The starting design is a 126-residue nanobody (VHH) directed at cytochrome c oxidase assembly factor 6 from Pneumocystis, and it has no reliably predicted position on that target. All structures and effects described here are computed, not measured in a laboratory.

Target sequence: MISIVNIPPTKSQRERCWEARDIFFQCLDKHSIVNPMTQIEKIHSLCSSEEENFRNNCAKSWIEYFKKKRVIDFQKGFYEKLK

Starting design: DVQLVESGGGLVQAGGSLRVSCAASGRTFGIFWMGWFRQAPGKEREFVAAILWFNGNTYYADSVKGRFTISRDSAKNTVYLQMNSLKPEDTAVYYCAALDYRTGGPFEDAKSYKYWGQGTQVTVSS

A model of the two together, with the target as the first chain:
Amino acid sequence: MISIVNIPPTKSQRERCWEARDIFFQCLDKHSIVNPMTQIEKIHSLCSSEEENFRNNCAKSWIEYFKKKRVIDFQKGFYEKLK
Amino acid sequence: DVQLVESGGGLVQAGGSLRVSCAASGRTFGIFWMGWFRQAPGKEREFVAAILWFNGNTYYADSVKGRFTISRDSAKNTVYLQMNSLKPEDTAVYYCAALDYRTGGPFEDAKSYKYWGQGTQVTVSS
């Protein structure tokens, strides 16, 4: 009997989303983009494929959360380490 | 208004190790990348390594991967470059640089960096 396997979730949807997030944020890092919510033209020019991948693998609420968290983490790192 | 001061350069035999340091002072808010560049006589300044200040992620030029390690001590606002397995080709003046996120440039491009140190000479003898 030949099994026709529905493609199981071999990687959880959270793991796919996190991987896509990391790829997108690495592109932002490479181009020194801190706030992805305000530098939209730059991101579209420099990181559009990574952003599309992020959008395709994460729910919109998670995308908004991770973008906000990035800005908060940047600010927190500066206040805690440079004060 | 960031000041960068390198130290730790010197003469070392091929195969040896050396650590250079870069102390940052002044108005360091906004610094996103800290990087090391080097310049051999008659050559353009080339990228060596960079560290993303707020999370510590590191990147290296292919020519130094596996031999050099960039690190930071955020409490001291200091960046280090540990250089192992040194080759005569590593001989150069090593420059520390700081990239302010507001300039928005790629970390591998020297033109992205607003602040520069005076440089420290590293000489690797055969």

Residues are numbered sequentially along each chain, not by an antibody scheme. Mutations are always in the binder, whose binding loops are CDR1, CDR2 and CDR3.

## Variant 1: Asn57→Tyr/Tyr101→Asp

Asn57 in CDR2 and Tyr101 in CDR3 have no assignable contacts in the starting design. With Asn57→Tyr/Tyr101→Asp, predicted affinity falls. The variant's position is also uncertain, so contacts cannot explain the loss.

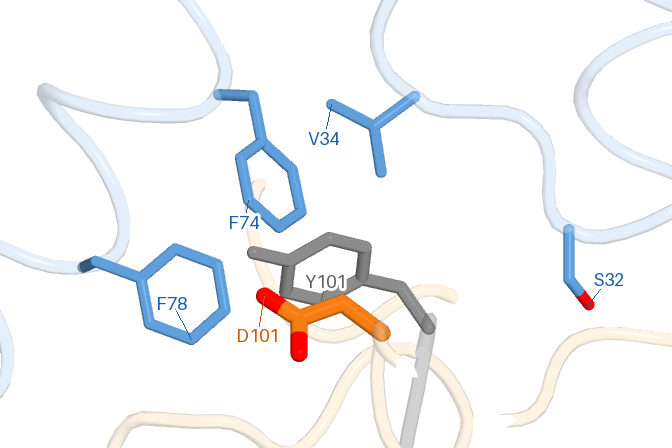
Tyr101→Asp near target Ser32, Val34, Phe74 and Phe78, with the old side chain gray, the new one orange and target residues blue. Dashes in these pictures mark polar contacts in a single prediction; some don't hold up in repeat predictions, and the text doesn't count them.

## Variant 2: Phe54→Leu/Gly104→Ser

Phe54 in CDR2 and Gly104 in CDR3 likewise have no known partners. Introducing Phe54→Leu/Gly104→Ser is predicted to lower binding. No clear binding mode emerges, and the two effects cannot be separated.

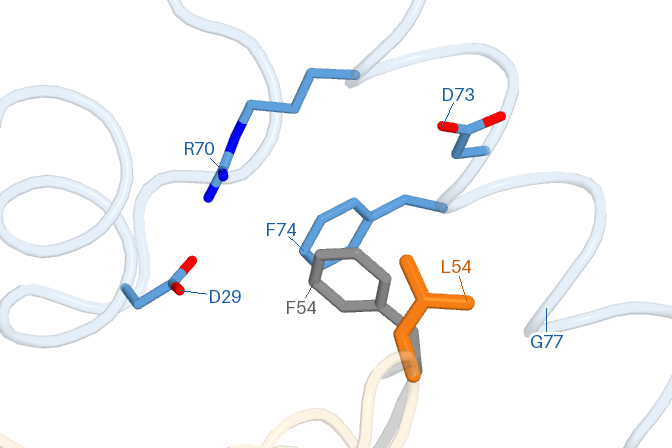
Phe54→Leu with target Asp29, Arg70, Asp73 and Phe74.

## Variant 3: Gly104→Pro

Here Gly104 changes alone, again in the starting design. The modelled grip of the Gly104→Pro variant loosens, and its placement stays unresolved. Both variants that replace this glycine lose ground, so CDR3 may need its flexibility or small size.

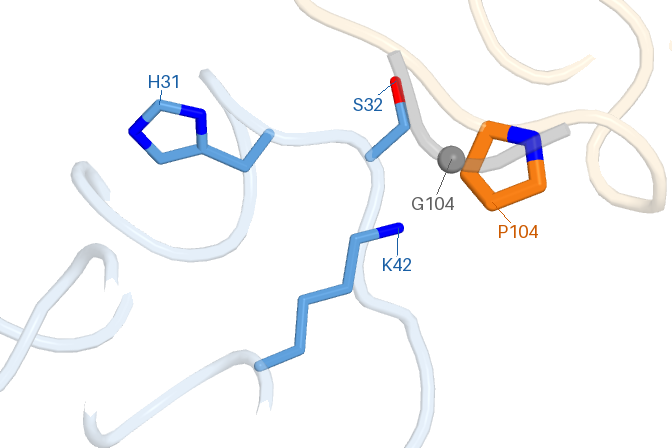
Gly104→Pro with target His31, Ser32 and Lys42.

## Variant 4: Tyr101→Phe

Tyr101, still without defined contacts, loses its hydroxyl. In predicted binding, Tyr101→Phe makes the binder superior to the starting design, and this variant becomes the current lead.

The nanobody now adopts a defined position, with Phe101 against target Val34, in a loop, and the helical target residues Phe74 and Phe78. This hydrophobic patch probably suits a bare ring better than a hydroxyl, which is costly to bury without a partner. The loss in variant 1, which puts a charge here, fits that reading.

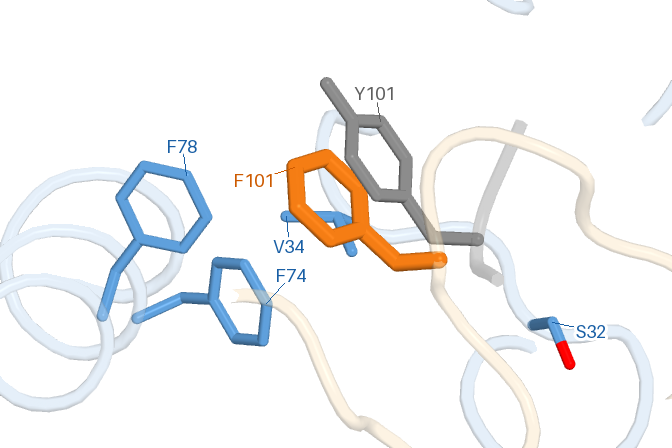
Tyr101→Phe with target Ser32, Val34, Phe74 and Phe78.

## Variant 5: Phe29→Ala/Phe107→Tyr

Binder Phe29 in CDR1 rests on target Phe78 and Tyr79. Binder Phe107 in CDR3 lies against target Lys30, and their backbones share a hydrogen bond. Grafting Phe29→Ala/Phe107→Tyr onto the current lead greatly loosens its predicted grip. The binder can no longer be placed reliably, perhaps because separate supports are disturbed together.

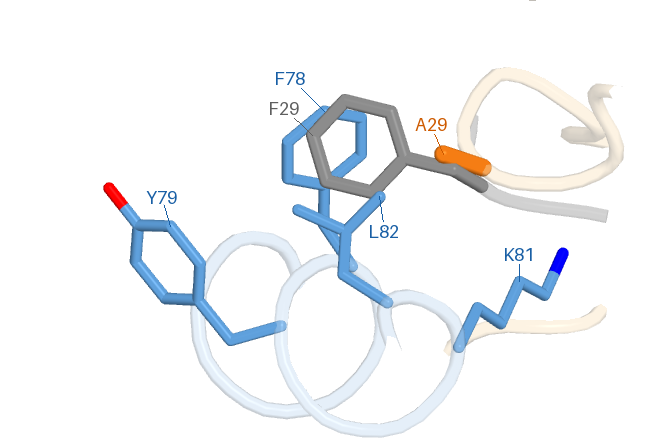
Phe29→Ala with target Phe78, Tyr79, Lys81 and Leu82.

## Variant 6: Phe29→Ala/Leu52→Asn

The same CDR1 mutation now accompanies a change to Leu52 in CDR2, which contacts target Asp29. The Phe29→Ala/Leu52→Asn variant is predicted to be much the stronger binder and becomes the current lead.

Binder Ala29 sits against target Phe78, Lys81 and Leu82. Binder Asn52 only grazes target Asp29, while binder Asn55 gains a hydrogen bond to it. More polar surroundings plausibly suit that carboxylate, although neither mutation can be credited alone.

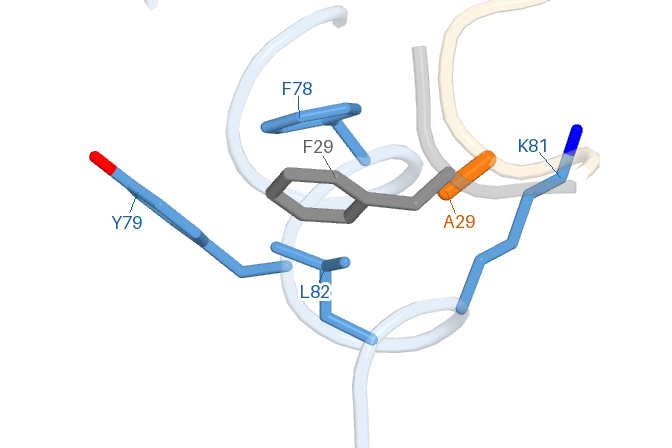
Phe29→Ala beside target Phe78, Tyr79, Lys81 and Leu82.

## Variant 7: Tyr59→Val

Tyr59 in CDR2 leans on target Lys30. With Tyr59→Val, computed affinity falls sharply. Valine makes no lasting contact, binder Trp33 loses its hydrogen bond to target Ser32, and binder Arg72 comes near the similarly charged target Lys81. Valine is probably too short to reach along the target Lys30 side chain, letting the wider interface shift.

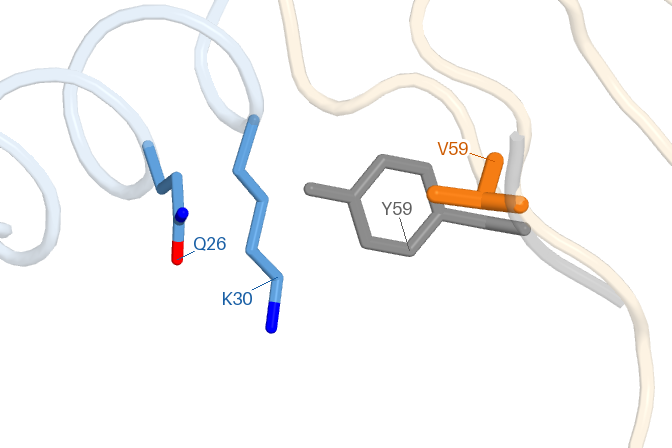
Tyr59→Val with target Gln26 and Lys30.

## Variant 8: Phe107→Tyr

Binder Phe107, which holds target Lys30 through packing and a backbone hydrogen bond, gains a hydroxyl. Introducing Phe107→Tyr alone is expected to lower binding relative to the current lead. Tyrosine keeps both interactions, so the contacts do not explain the decline.

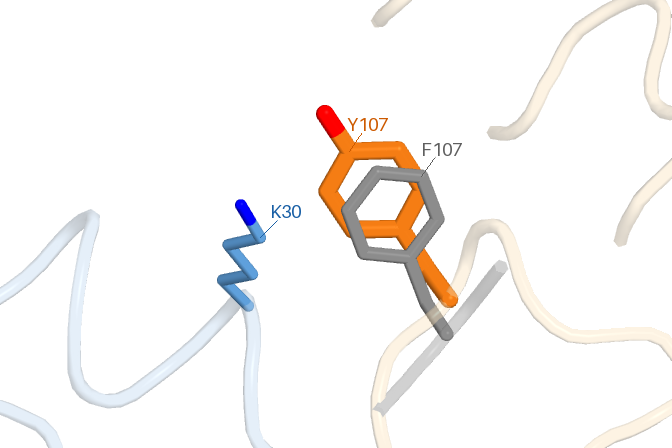
Phe107→Tyr with target Lys30.

## Variant 9: Phe107→Tyr/Glu108→Asp

The same mutation beside target Lys30 is paired with a shortening of binder Glu108, which has no persistent target contact. The predicted grip of the Phe107→Tyr/Glu108→Asp variant tightens, making it the current lead.

Binder Tyr107 retains the interactions with target Lys30, and binder Asp108 finds no steady partner. Comparison with variant 8 attributes the gain to Glu108→Asp, at least alongside Tyr107. The effect may be indirect, through the shape of CDR3.

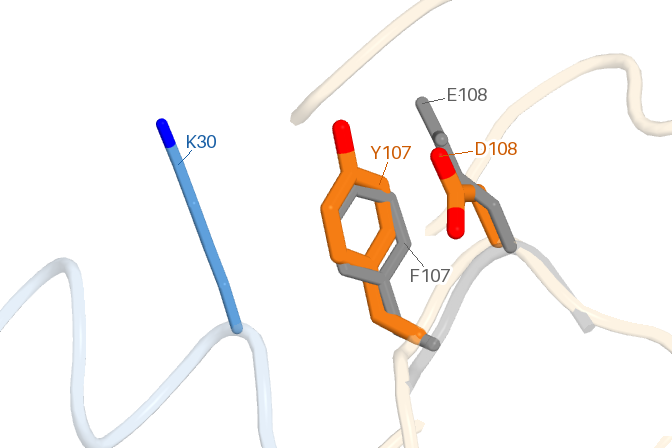
Phe107→Tyr/Glu108→Asp with target Lys30.

## Variant 10: Gly105→Glu/Tyr107→Arg

In CDR3, Gly105 makes backbone hydrogen bonds with target His31 and Ser32, and Tyr107 holds target Lys30. In modelled binding, Gly105→Glu/Tyr107→Arg makes the binder far inferior to the current lead. Its placement becomes uncertain. A side chain at position 105 may obstruct the close backbone approach, and arginine may repel target Lys30.

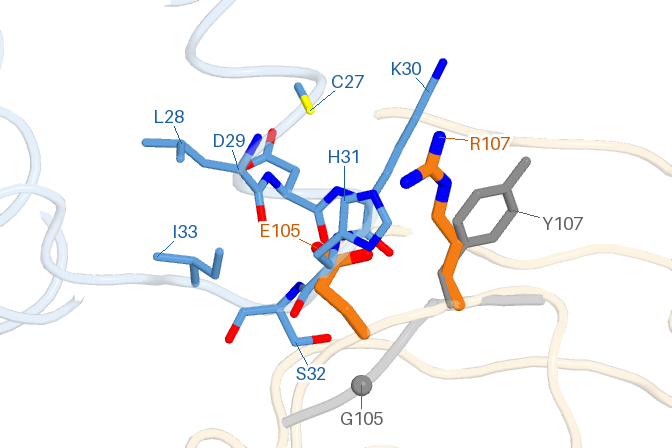
Gly105→Glu/Tyr107→Arg laid onto the earlier design's pose, with target Cys27 through Ile33.

## Variant 11: Tyr59→Arg/Phe101→Ile

Binder Tyr59 contacts target Lys30, while binder Phe101 covers target Val34, Phe74 and Phe78. Grafting Tyr59→Arg/Phe101→Ile onto the current lead markedly loosens its computed grip. No dependable binding mode remains. Arginine would bring positive charge toward a lysine, and isoleucine may cover the hydrophobic patch less well than a flat ring. Either could contribute.

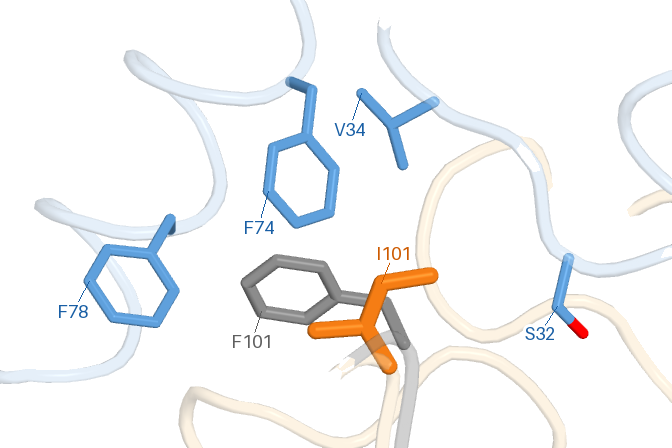
Phe101→Ile with target Ser32, Val34, Phe74 and Phe78.

## Variant 12: Leu99→His/Gly105→Tyr

In CDR3, Leu99 only brushes target Ser32, whereas Gly105 hydrogen-bonds to target His31 and Ser32. Built from the current lead, the Leu99→His/Gly105→Tyr variant is predicted to be much the weaker binder. Its contacts cannot be resolved. Crowding at position 105 would fit both this result and variant 10, though neither isolates it.

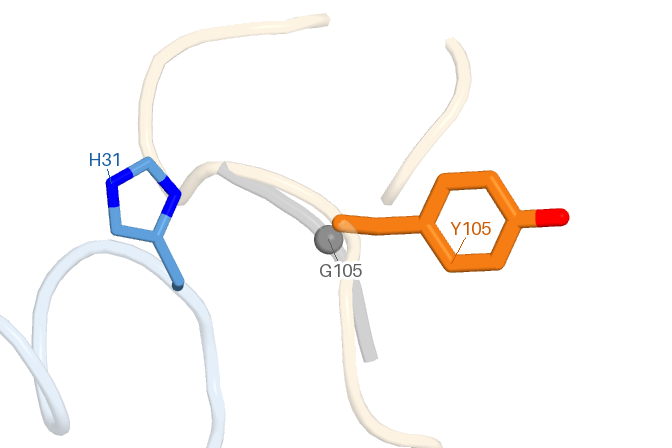
Gly105→Tyr with target His31.

## Variant 13: Ala29→Asp/Phe54→Ala

Binder Ala29 touches target Phe78, Lys81 and Leu82, and binder Phe54 lies across target Arg70, Asp73 and Phe74. With Ala29→Asp/Phe54→Ala, predicted affinity falls steeply.

The new aspartate still touches target Phe78 and Leu82 but forms no salt bridge with target Lys81. Binder Ala54 scarcely reaches target Phe74. Lost aromatic packing and a charge against hydrophobic residues are both plausible costs.

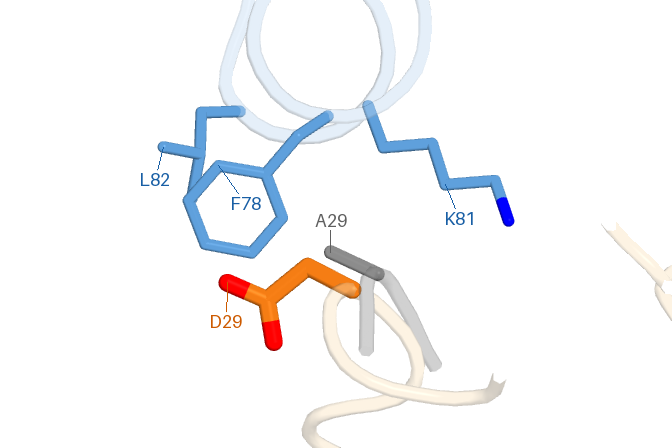
Ala29→Asp with target Phe78, Lys81 and Leu82.

## Variant 14: Tyr59→Asn/Leu99→Ala

Binder Tyr59, against target Lys30, and binder Leu99, at the edge of target Ser32, both become smaller. Introducing Tyr59→Asn/Leu99→Ala is predicted to lower binding greatly. The nanobody has no settled position. Loss of the ring at position 59 could suffice, as variant 7 suggests, but the leucine may also support CDR3.

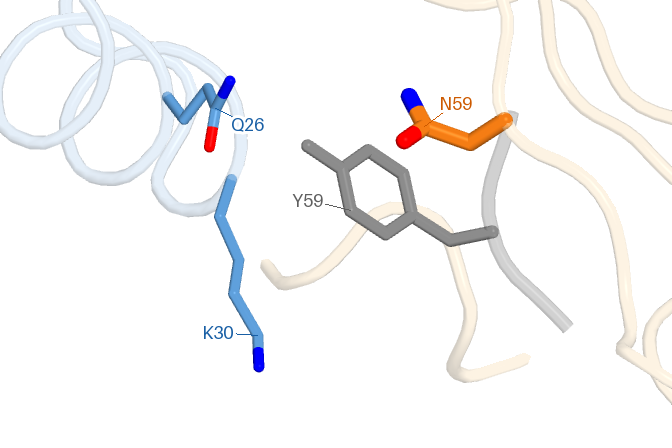
Tyr59→Asn with target Gln26 and Lys30.

## Variant 15: Trp53→Tyr/Asn55→Arg

In CDR2, Trp53 makes glancing contact with target Lys81, and Asn55 hydrogen-bonds to target Asp29. The modelled grip of the Trp53→Tyr/Asn55→Arg variant tightens, and it becomes the current lead.

Binder Tyr53 stays peripheral. Binder Arg55 packs against target Asp29 and forms a salt bridge with it, while also approaching the positive target Arg70. The salt bridge may outweigh that repulsion, but the mutations are not tested separately.

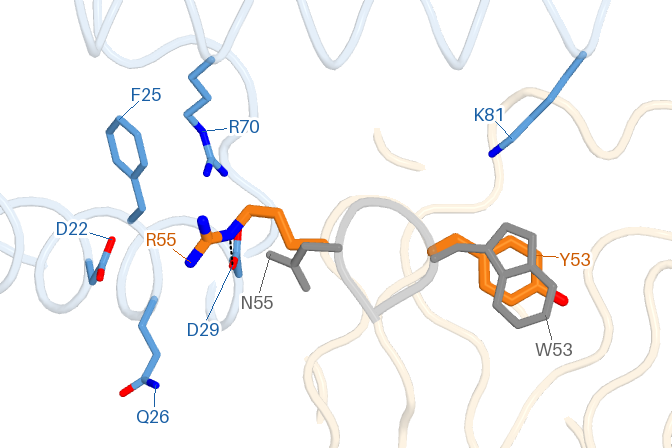
Trp53→Tyr/Asn55→Arg with target Asp22, Phe25, Gln26, Asp29, Arg70 and Lys81.

## Variant 16: Phe54→Gly/Tyr107→Leu

Binder Phe54 rests on target Arg70, Asp73 and Phe74, and binder Tyr107 on target Lys30. Grafting Phe54→Gly/Tyr107→Leu onto the current lead severely loosens its predicted grip. The complex is no longer well defined. Removing both rings probably sacrifices packing, and glycine may also make CDR2 too mobile.

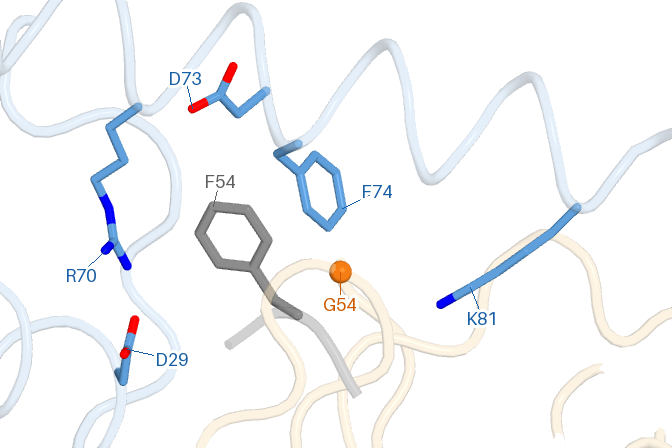
Phe54→Gly with target Asp29, Arg70, Asp73, Phe74 and Lys81.

## Variant 17: Phe32→Leu/Tyr59→Ile

Phe32 in CDR1 spans target Asp29, Ser32, Val34 and Phe74, and binder Tyr59 contacts target Lys30. In computed binding, Phe32→Leu/Tyr59→Ile makes the binder far inferior to the current lead.

Binder Leu32 reaches only target Ser32 and Val34, binder Ile59 makes no stable contact, and binder Phe101 loses target Val34. Hydrophobicity alone seems insufficient, since the smaller aliphatic side chains lack the reach of the rings.

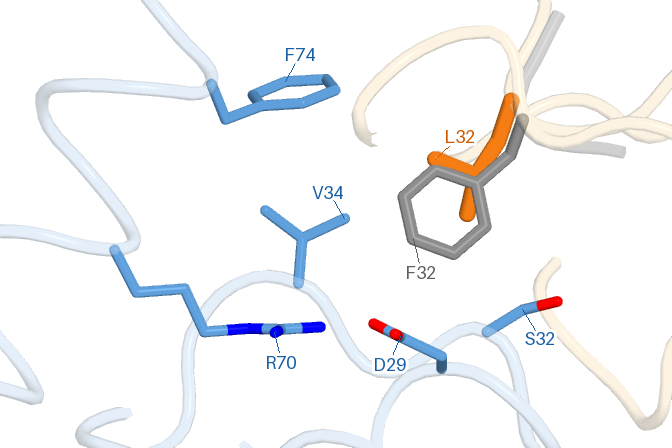
Phe32→Leu with target Asp29, Ser32, Val34, Arg70 and Phe74.

## The resulting design and what the predictions favor

The best design is variant 15, which carries Phe29→Ala/Leu52→Asn/Trp53→Tyr/Asn55→Arg/Tyr101→Phe/Phe107→Tyr/Glu108→Asp. It is predicted to bind far better than the starting design, with a confidently modelled interface.

Final sequence: DVQLVESGGGLVQAGGSLRVSCAASGRTAGIFWMGWFRQAPGKEREFVAAINYFRGNTYYADSVKGRFTISRDSAKNTVYLQMNSLKPEDTAVYYCAALDFRTGGPYDDAKSYKYWGQGTQVTVSS

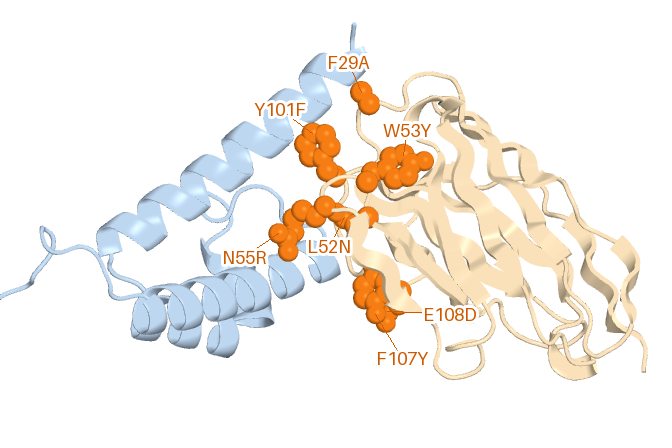
The whole final complex, with the target pale blue, the binder pale orange and side chains that differ from the start as orange spheres.

The predictions favor aromatic cover for the target surface around Val34, Phe74 and Phe78, supplied by binder Phe32, Phe54 and Phe101. The evidence is clearest at position 101, where phenylalanine outperforms tyrosine. Nearby, binder position 29 accommodates a small, uncharged alanine when paired with Asn52.

Target Asp29 appears to prefer hydrogen-bond donors and positive charge, provided by binder Asn57 and Arg55. Binder Trp33 bonds to that aspartate's backbone and to target Ser32. Target Lys30 is best met by rings at binder positions 59 and 107, with Tyr107 favored only alongside Asp108. Binder Gly105 and Tyr107 add backbone hydrogen bonds along target Lys30 to Ser32.

The predictions argue against replacing binder Tyr59 with a non-aromatic residue or Gly104 with proline. On the less direct evidence of paired mutations, they also disfavor removing the rings at binder positions 32, 54, 101 and 107, adding bulk at 105, or placing an acidic side chain at 29 or 101.